# Fitting an antibody to the helix and strand of a DUF4286 protein

A methionine projects from a helix of the target, a DUF4286 domain-containing protein from Cytophagales, into a cluster of antibody side chains. The binder, an Fv, covers this helix and a nearby strand.

Target: MVVYNVTMNVDSGIEKDWFQWMKDIHIKNVIETGYFVDCKVFQLISDEPQGTTYAFQYFADAYEDVLKYQEEHGARLQMEVVSRYGDKVMSFRTMLEQVHQHIG

Starting design: VH: QVQLVQSGAEVKKPGASVKVSCKASGYTFTYYLIHWVRQAPGQGLEWMGYIIPESGSTKYNEKFKGKATMTSDTSASTAYMELSSLRSDDTAVYYCARYDLLTYTMDYWGQGTTVTVSS VL: DIVMTQSPSTLSASVGDRVTITCKASQSVFNVLAWYQQKPGKAPKLLISDANTLHSGVPSRFSGSGSGTEFTLTISSLQPDDFATYFCQQSVFFPSTFGQGTKLEIK

A model of the two together, with the target as the first chain:
Amino acid sequence: MVVYNVTMNVDSGIEKDWFQWMKDIHIKNVIETGYFVDCKVFQLISDEPQGTTYAFQYFADAYEDVLKYQEEHGARLQMEVVSRYGDKVMSFRTMLEQVHQHIG
Amino acid sequence: QVQLVQSGAEVKKPGASVKVSCKASGYTFTYYLIHWVRQAPGQGLEWMGYIIPESGSTKYNEKFKGKATMTSDTSASTAYMELSSLRSDDTAVYYCARYDLLTYTMDYWGQGTTVTVSS
Amino acid sequence: DIVMTQSPSTLSASVGDRVTITCKASQSVFNVLAWYQQKPGKAPKLLISDANTLHSGVPSRFSGSGSGTEFTLTISSLQPDDFATYFCQQSVFFPSTFGQGTKLEIK
Repeated sequence: MVVYNVTMNVDSGIEKDWFQWMKDIHIKNVIETGYFVDCKVFQLISDEPQGTTYAFQYFADAYEDVLKYQEEHGARLQMEVVSRYGDKVMSFRTMLEQVHQHIG
Repeated sequence: QVQLVQSGAEVKKPGASVKVSCKASGYTFTYYLIHWVRQAPGQGLEWMGYIIPESGSTKYNEKFKGKATMTSDTSASTAYMELSSLRSDDTAVYYCARYDLLTYTMDYWGQGTTVTVSS
Repeated sequence: DIVMTQSPSTLSASVGDRVTITCKASQSVFNVLAWYQQKPGKAPKLLISDANTLHSGVPSRFSGSGSGTEFTLTISSLQPDDFATYFCQQSVFFPSTFGQGTKLEIK
């Protein structure tokens, strides 16, 4: 199990519109590529002076799926965000591999 | 193969204007931003702004507002930057660069256009 | 504006040397930091993205590290082709800003 984690820092002035659009449109577009089975969204609990930070965690079966997604769809789908919100949304990416699961 | 080809060198008088072109090939033009970067003789790199070819939207470094105008023609895969009211301190090499939205980097650069403003 | 400060401004070294160039940001840019190489009369070339990821075709003797406000570019064994000017850049915050450059000269 691999998590393609997209961290987004969002300007407060567009946050409400952006989050609704992410939920209604963009996440669906990412999932519809077929490379991810799920997306969990988290908000950073912090007093940030420069907007609000969210983590979009897209779950893939393998690292190769994330690489194919980036090669085939990455530029197009990131442009979808940027063409709408410009520099008011900053995005950066990390990849996490599940190495343990403990069930309590 | 990604390539950005800029228009040739220009020699101008103070008060004139110049329009530099940047023709892109080897990739989908509307999927990437075009950034413009200035380098005065013997100096470092200075970011001027960008254009989003998909929407036509622009963002300028405040220093260059009113000096630079960035446009694009998506049917020709070409970006343009016009500099107005040229002064001698506008003498520089001007670069266009493709900007990768996934990494926030200028991954491919044009060869540069030298603009010389002489009295 | 975020000020990017490189040190040293000029570095003299010999082929085979290990060299390190530093870049300090006036506030955190997370891990989103790029390094470029520029030779006289040529456009810059991207070397490193995200502080430590080599761009395609860049020799493995180049490496980057750091996060937040402090970053380094290391060349593990200098080659003749490596004598150039190096720039760091942040594009996290508007306006995007470059370091002033580090000129790496042959000794």

All structures and binding changes here are computed, not measured. Binder residues are marked heavy or light and numbered sequentially along each chain; unmarked residues are the target's. Each round modifies the working design, the best so far, and its substitutions carry forward only where stated.

## The heavy loops at the helix and strand

Problem 1. What happens when two tyrosines change together, in heavy Y31A/Y104F?

Solution. Computed binding drops sharply. Heavy Y31 normally rests against A75 and R76, while heavy Y104 hydrogen-bonds to the S91 backbone. Losing the first ring or the second's hydroxyl could matter, but the variant cannot be placed reliably on the target.

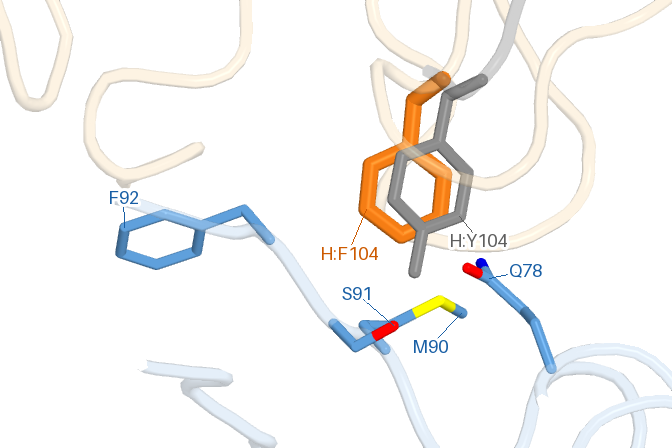
Heavy Y104F near target Q78, M90, S91 and F92, with the old side chain gray, the new one orange and the target blue. Throughout, dashed lines are the polar contacts of just the one model drawn; a bond that most other predictions lack is treated as absent in the text.

Problem 2. How does heavy Y104T fare alone?

Solution. It is predicted to be tolerated. Threonine only grazes S91, losing the backbone bond, and heavy L102 leaves Q78. A new hydrogen bond from the heavy L101 backbone to R93 may compensate.

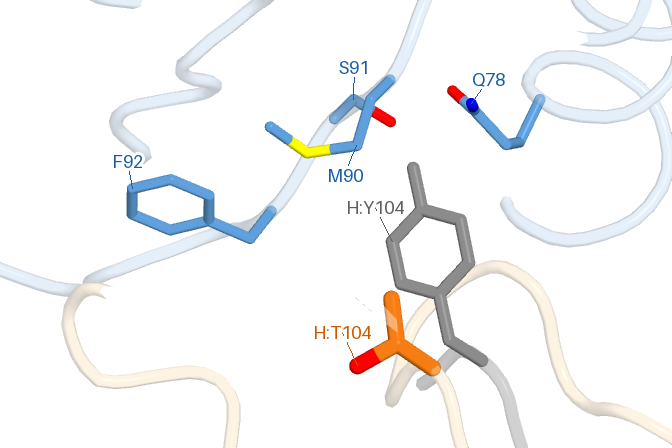
Heavy Y104T beside target Q78, M90, S91 and F92.

## Light CDR3

Problem 3. What does the polar substitution light F93N do?

Solution. Computed binding holds level. The phenylalanine only brushes Q50, so little seems lost when asparagine finds no lasting partner.

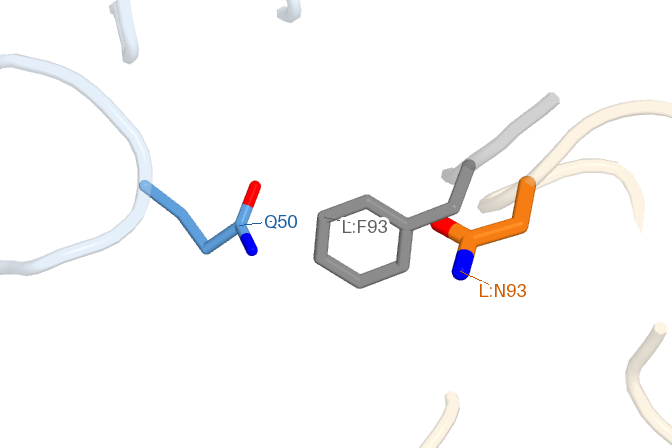
Light F93N with target Q50.

Problem 4. Is branched threonine, light F93T, any different?

Solution. It too is predicted to be tolerated, and it too makes no stable contact. The ring appears dispensable in this setting.

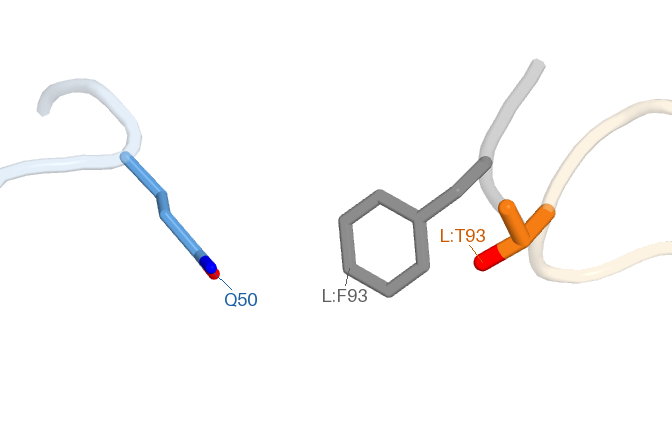
Light F93T with target Q50.

Problem 5. What about enlarging the neighbor, with light V92Y?

Solution. Computed binding goes up, and this becomes the working design. Valine lies against M90, whereas tyrosine covers S91 as well. Hydrogen bonds appear from heavy Y104 to S91 and from light N31 to the R93 backbone, and heavy L102 reaches Q70. The broader side chain may seat both chains better along the strand.

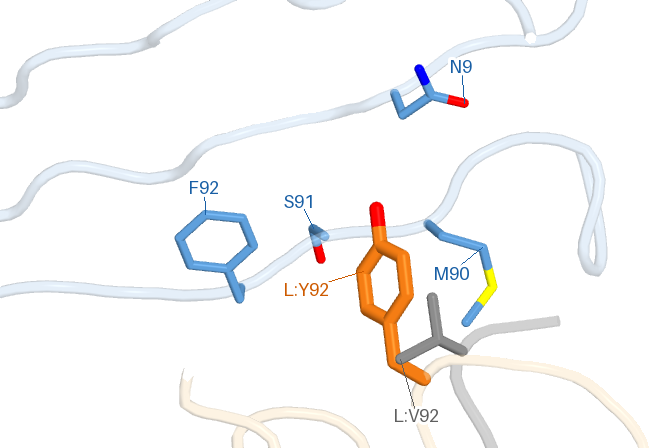
Light V92Y near target N9, M90, S91 and F92.

Problem 6. With that tyrosine present, how does light F93H fare?

Solution. It is expected to hurt. Histidine skims Q50, where phenylalanine has no lasting contact. The hydrogen bonds and Q70 contact from round 5 disappear, apparently outweighing added packing on M79 and F92.

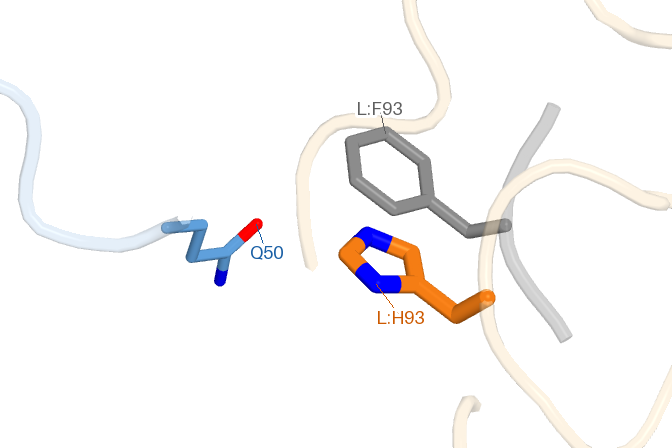
Light F93H with target Q50.

## Across the helix and strand

Problem 7. What follows from heavy Y31G/Y50L?

Solution. The pair is predicted to be severely damaging. Glycine removes the side chain covering A75 and R76 and may loosen the loop, while heavy Y50 has only a faint D87 contact to lose. No reliable bound arrangement emerges, so the cause stays uncertain.

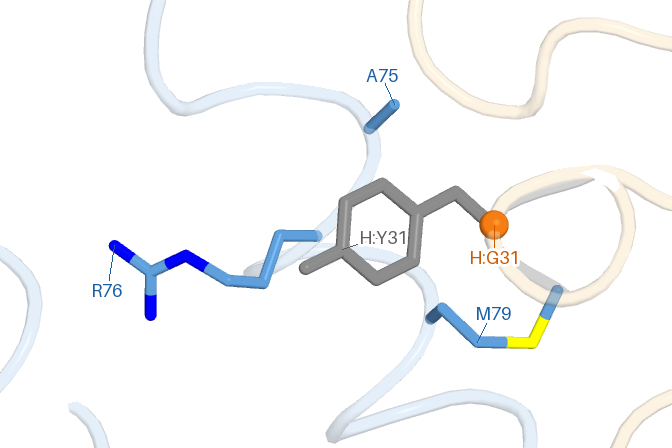
Heavy Y31G, laid onto the earlier design's pose, near target A75, R76 and M79.

Problem 8. Does heavy L102Y with light N31V help or hurt?

Solution. Computed binding goes down. Tyrosine keeps leucine's contacts with Q70, G74, Q78 and R93 and adds a hydrogen bond to the G74 backbone. Valine, however, cannot replace asparagine's bond to the R93 backbone, and some S91 contacts vanish. Losses along the strand may exceed the gain at the helix.

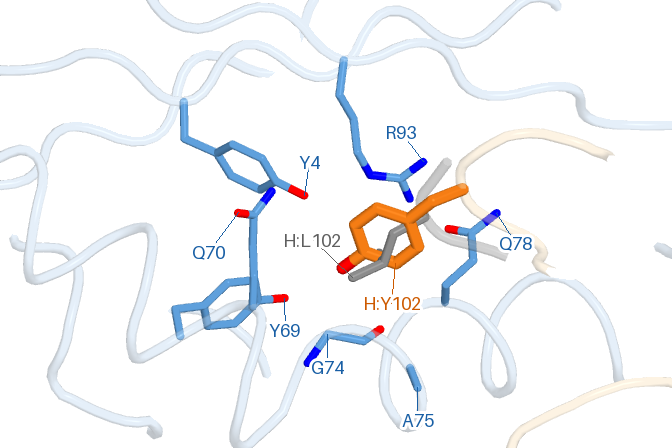
Heavy L102Y among target Q70, G74, Q78 and R93.

Problem 9. What if aromatics replace aromatics, in heavy Y104W with light F30Y?

Solution. This is expected to hurt badly. Heavy Y104 fits against M90 and hydrogen-bonds to S91, and light F30 leans on F92. Larger rings might crowd the strand, but there is no trustworthy modelled complex to confirm it.

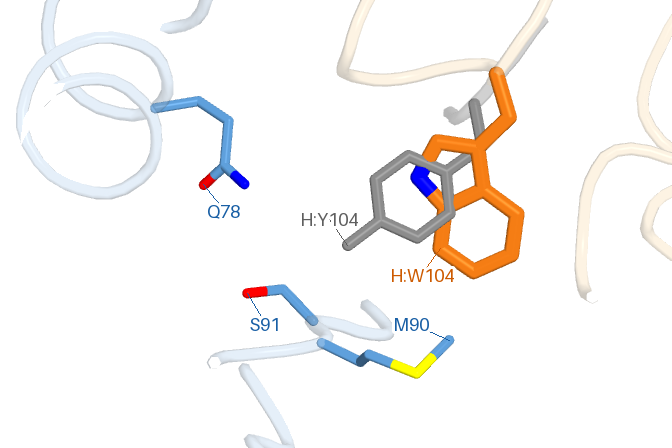
Heavy Y104W near target Q78, M90 and S91.

Problem 10. How does the helix receive heavy Y32A/L101I?

Solution. Computed binding falls steeply. Alanine gives up tyrosine's contact with A75 and scarcely reaches M79. Isoleucine retains Q78, M79 and V82 and picks up A75, yet contacts with Q70, S91 and R93 are lost elsewhere. Either the missing ring or the altered branching could shift the fit.

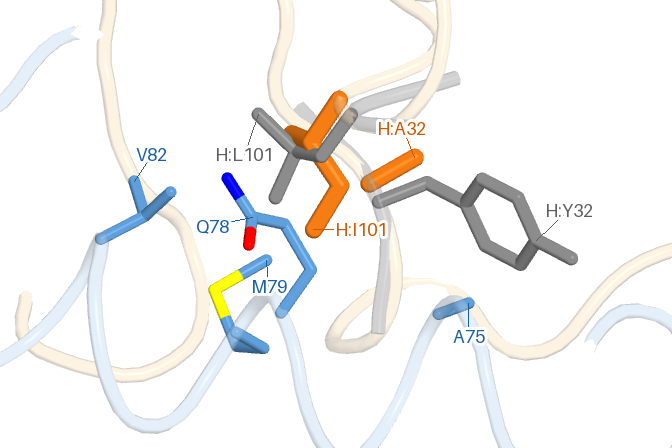
Heavy Y32A/L101I against target A75, Q78, M79 and V82.

Problem 11. What comes of heavy L33T with light Y92K?

Solution. The combination is predicted to be damaging. Threonine largely loses leucine's hold on M79, and lysine keeps M90 but not S91. Both bring more polar groups beside methionines, plausibly a poorer match.

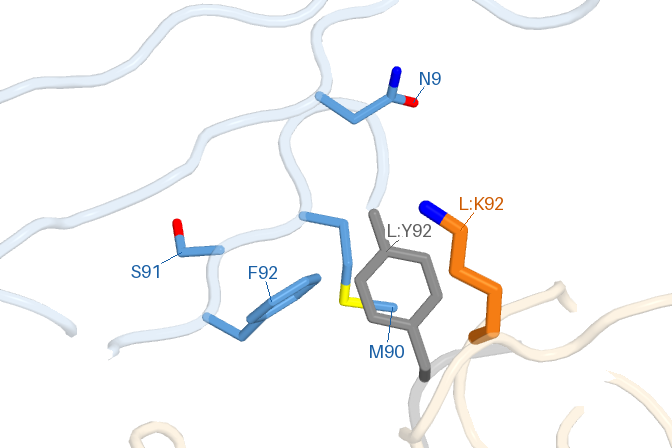
Light Y92K near target N9, M90, S91 and F92.

Problem 12. And heavy T30Y with the reversion light Y92V?

Solution. Computed binding declines. Heavy position 30 hardly meets M79 with either side chain. Valine keeps M90 but loses S91, and the light N31 bond to R93 goes, consistent with undoing round 5.

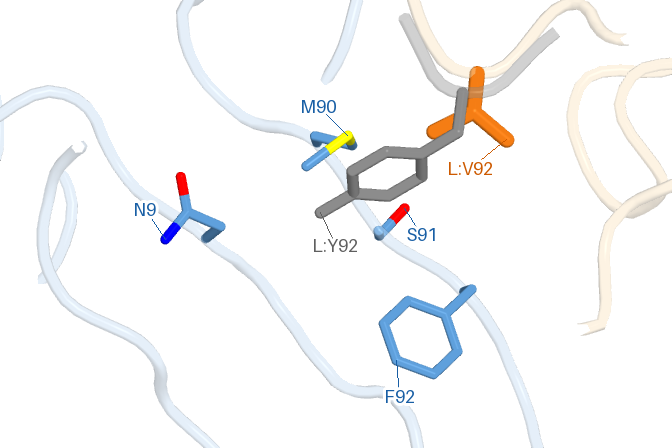
Light Y92V near target N9, M90, S91 and F92.

## Light CDR3 and heavy CDR2

Problem 13. What does that reversion do in light Y92V/P95K?

Solution. The pair is predicted to be advantageous and enters the working design. Valine now only brushes M90, and neither proline nor lysine steadily touches the target. Light F93 settles onto M90 and heavy E54 onto M79 and S83, although some contacts with Q70, D87 and S91 go.

This design differs from the start only by light P95K, which points to an indirect benefit. Removing proline's backbone constraint may let the loop rearrange.

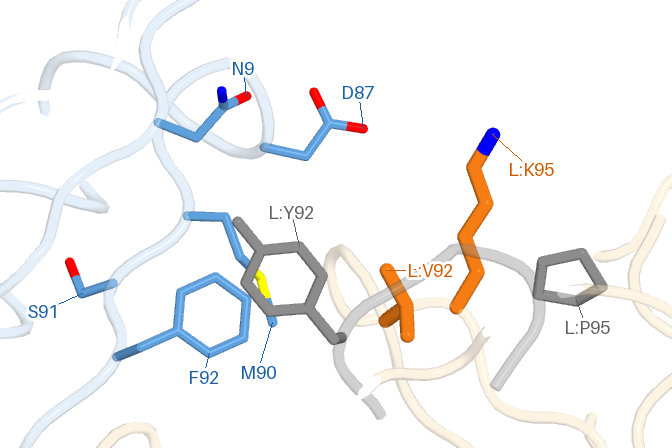
Light Y92V/P95K with target N9, D87, M90, S91 and F92.

Problem 14. What does adding a hydroxyl, light F93Y, do now?

Solution. Computed binding is about unchanged. The ring stays against D87 and M90 and gains a hydrogen bond to N9, which may merely repay the cost of taking the hydroxyl out of water.

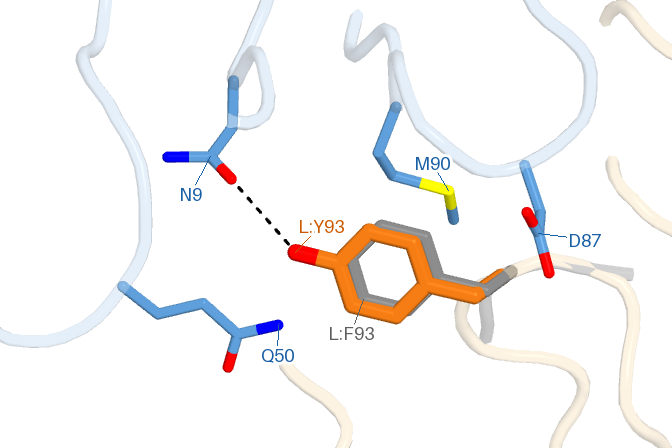
Light F93Y near target N9, Q50, D87 and M90.

Problem 15. Does removing a charge with heavy E54L matter?

Solution. It is expected neither to help nor to hurt. Leucine meets M79 and S83 just as glutamate does, suggesting that this contact does not depend on charge.

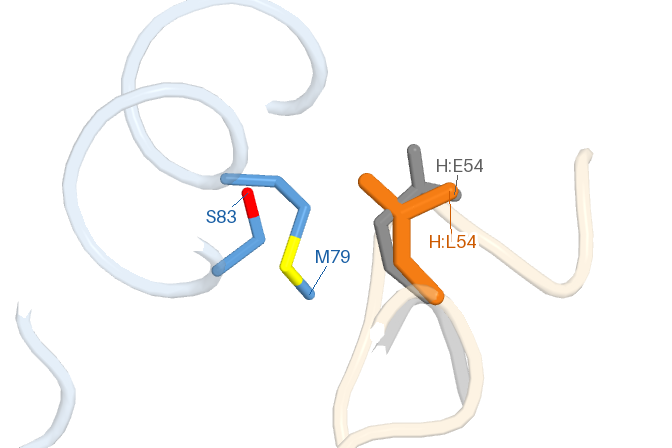
Heavy E54L beside target M79 and S83.

Problem 16. How about heavy S55N with light F93H?

Solution. Computed binding rises, and both join the working design. Where serine only grazes S83, the longer asparagine hydrogen-bonds to its backbone. Histidine preserves the packing on D87 and M90 and bonds to the D87 backbone, while light F94 gains G86.

Neither substitution can be credited alone. Histidine's predicted harm in round 6, when this position lacked steady contact, suggests that its effect depends on its surroundings.

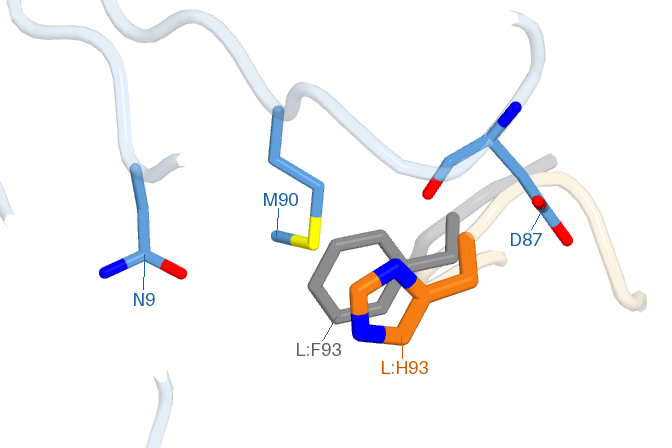
Light F93H near target N9, D87 and M90.

## Heavy CDR3 near the start of the helix

Problem 17. What is the effect of heavy Y50R/L102V?

Solution. It is expected to hurt. Arginine loses tyrosine's slight touch on D87 and forms no salt bridge. Valine keeps G74, reaches Q70 and bonds to R93 through its backbone, but no longer packs against Q78 or R93. Light V32 also leaves F92, so lost packing may outweigh new hydrogen bonds along the strand.

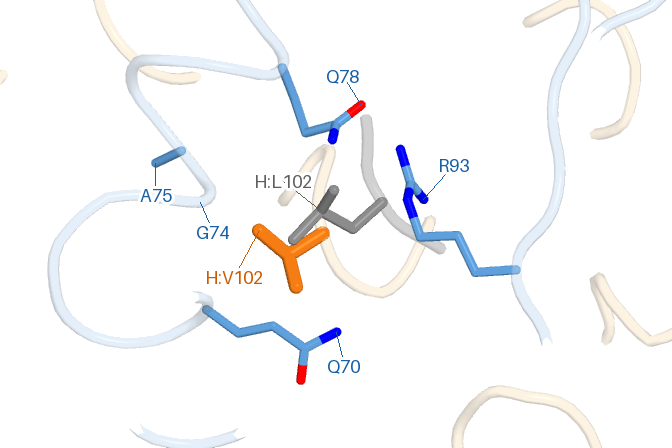
Heavy L102V among target Q70, G74, Q78 and R93.

Problem 18. What happens with heavy Y31L/L102F?

Solution. Together they are predicted to be tolerated. Leucine covers A75 and R76 as tyrosine does, and phenylalanine adds A75 to G74, Q78 and R93. Heavy Y32 loses A75 and heavy E54 loses S83, so the packing seems merely redistributed.

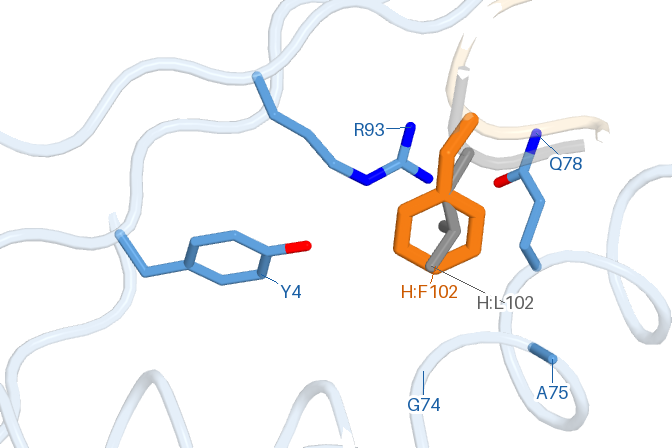
Heavy L102F among target G74, A75, Q78 and R93.

## The whole interface

The best design comes from round 16 and carries heavy S55N and light F93H/P95K. Its computed binding is far above that of the start, and its interface is predicted with confidence.

Final design: VH: QVQLVQSGAEVKKPGASVKVSCKASGYTFTYYLIHWVRQAPGQGLEWMGYIIPENGSTKYNEKFKGKATMTSDTSASTAYMELSSLRSDDTAVYYCARYDLLTYTMDYWGQGTTVTVSS VL: DIVMTQSPSTLSASVGDRVTITCKASQSVFNVLAWYQQKPGKAPKLLISDANTLHSGVPSRFSGSGSGTEFTLTISSLQPDDFATYFCQQSVHFKSTFGQGTKLEIK

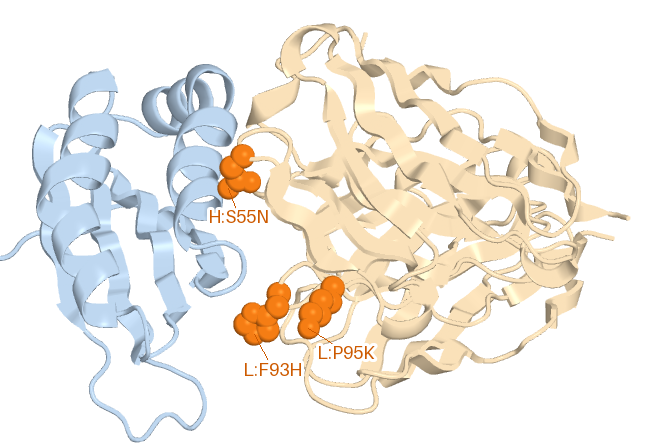
The final complex, with the target pale blue, the binder pale orange and side chains that differ from the start as orange spheres.

Along the target helix, the predictions favor substantial nonpolar side chains: heavy Y31 and Y32 around A75, heavy I52 and L101 around M79, and heavy L102 between G74, Q78 and R93. Heavy position 54 accepts glutamate or leucine. At the strand, light V32 covers F92 and heavy Y104 bonds to S91, though threonine is tolerated in its place.

Around S83 and D87, they favor polar groups that reach the target backbone, heavy N55 together with light H93, alongside the heavy K59 salt bridge to D87 and light F94 packing. Lysine is preferred to proline at light 95. Light Y92 helps with that proline present but is untested with the lysine.

The predictions argue against cutting heavy Y31 or Y32 down to a tiny residue, shortening heavy L33 or L102, and enlarging the rings at heavy 104 and light 30. Each of these warnings comes from paired substitutions, so the blame on any single position remains an inference.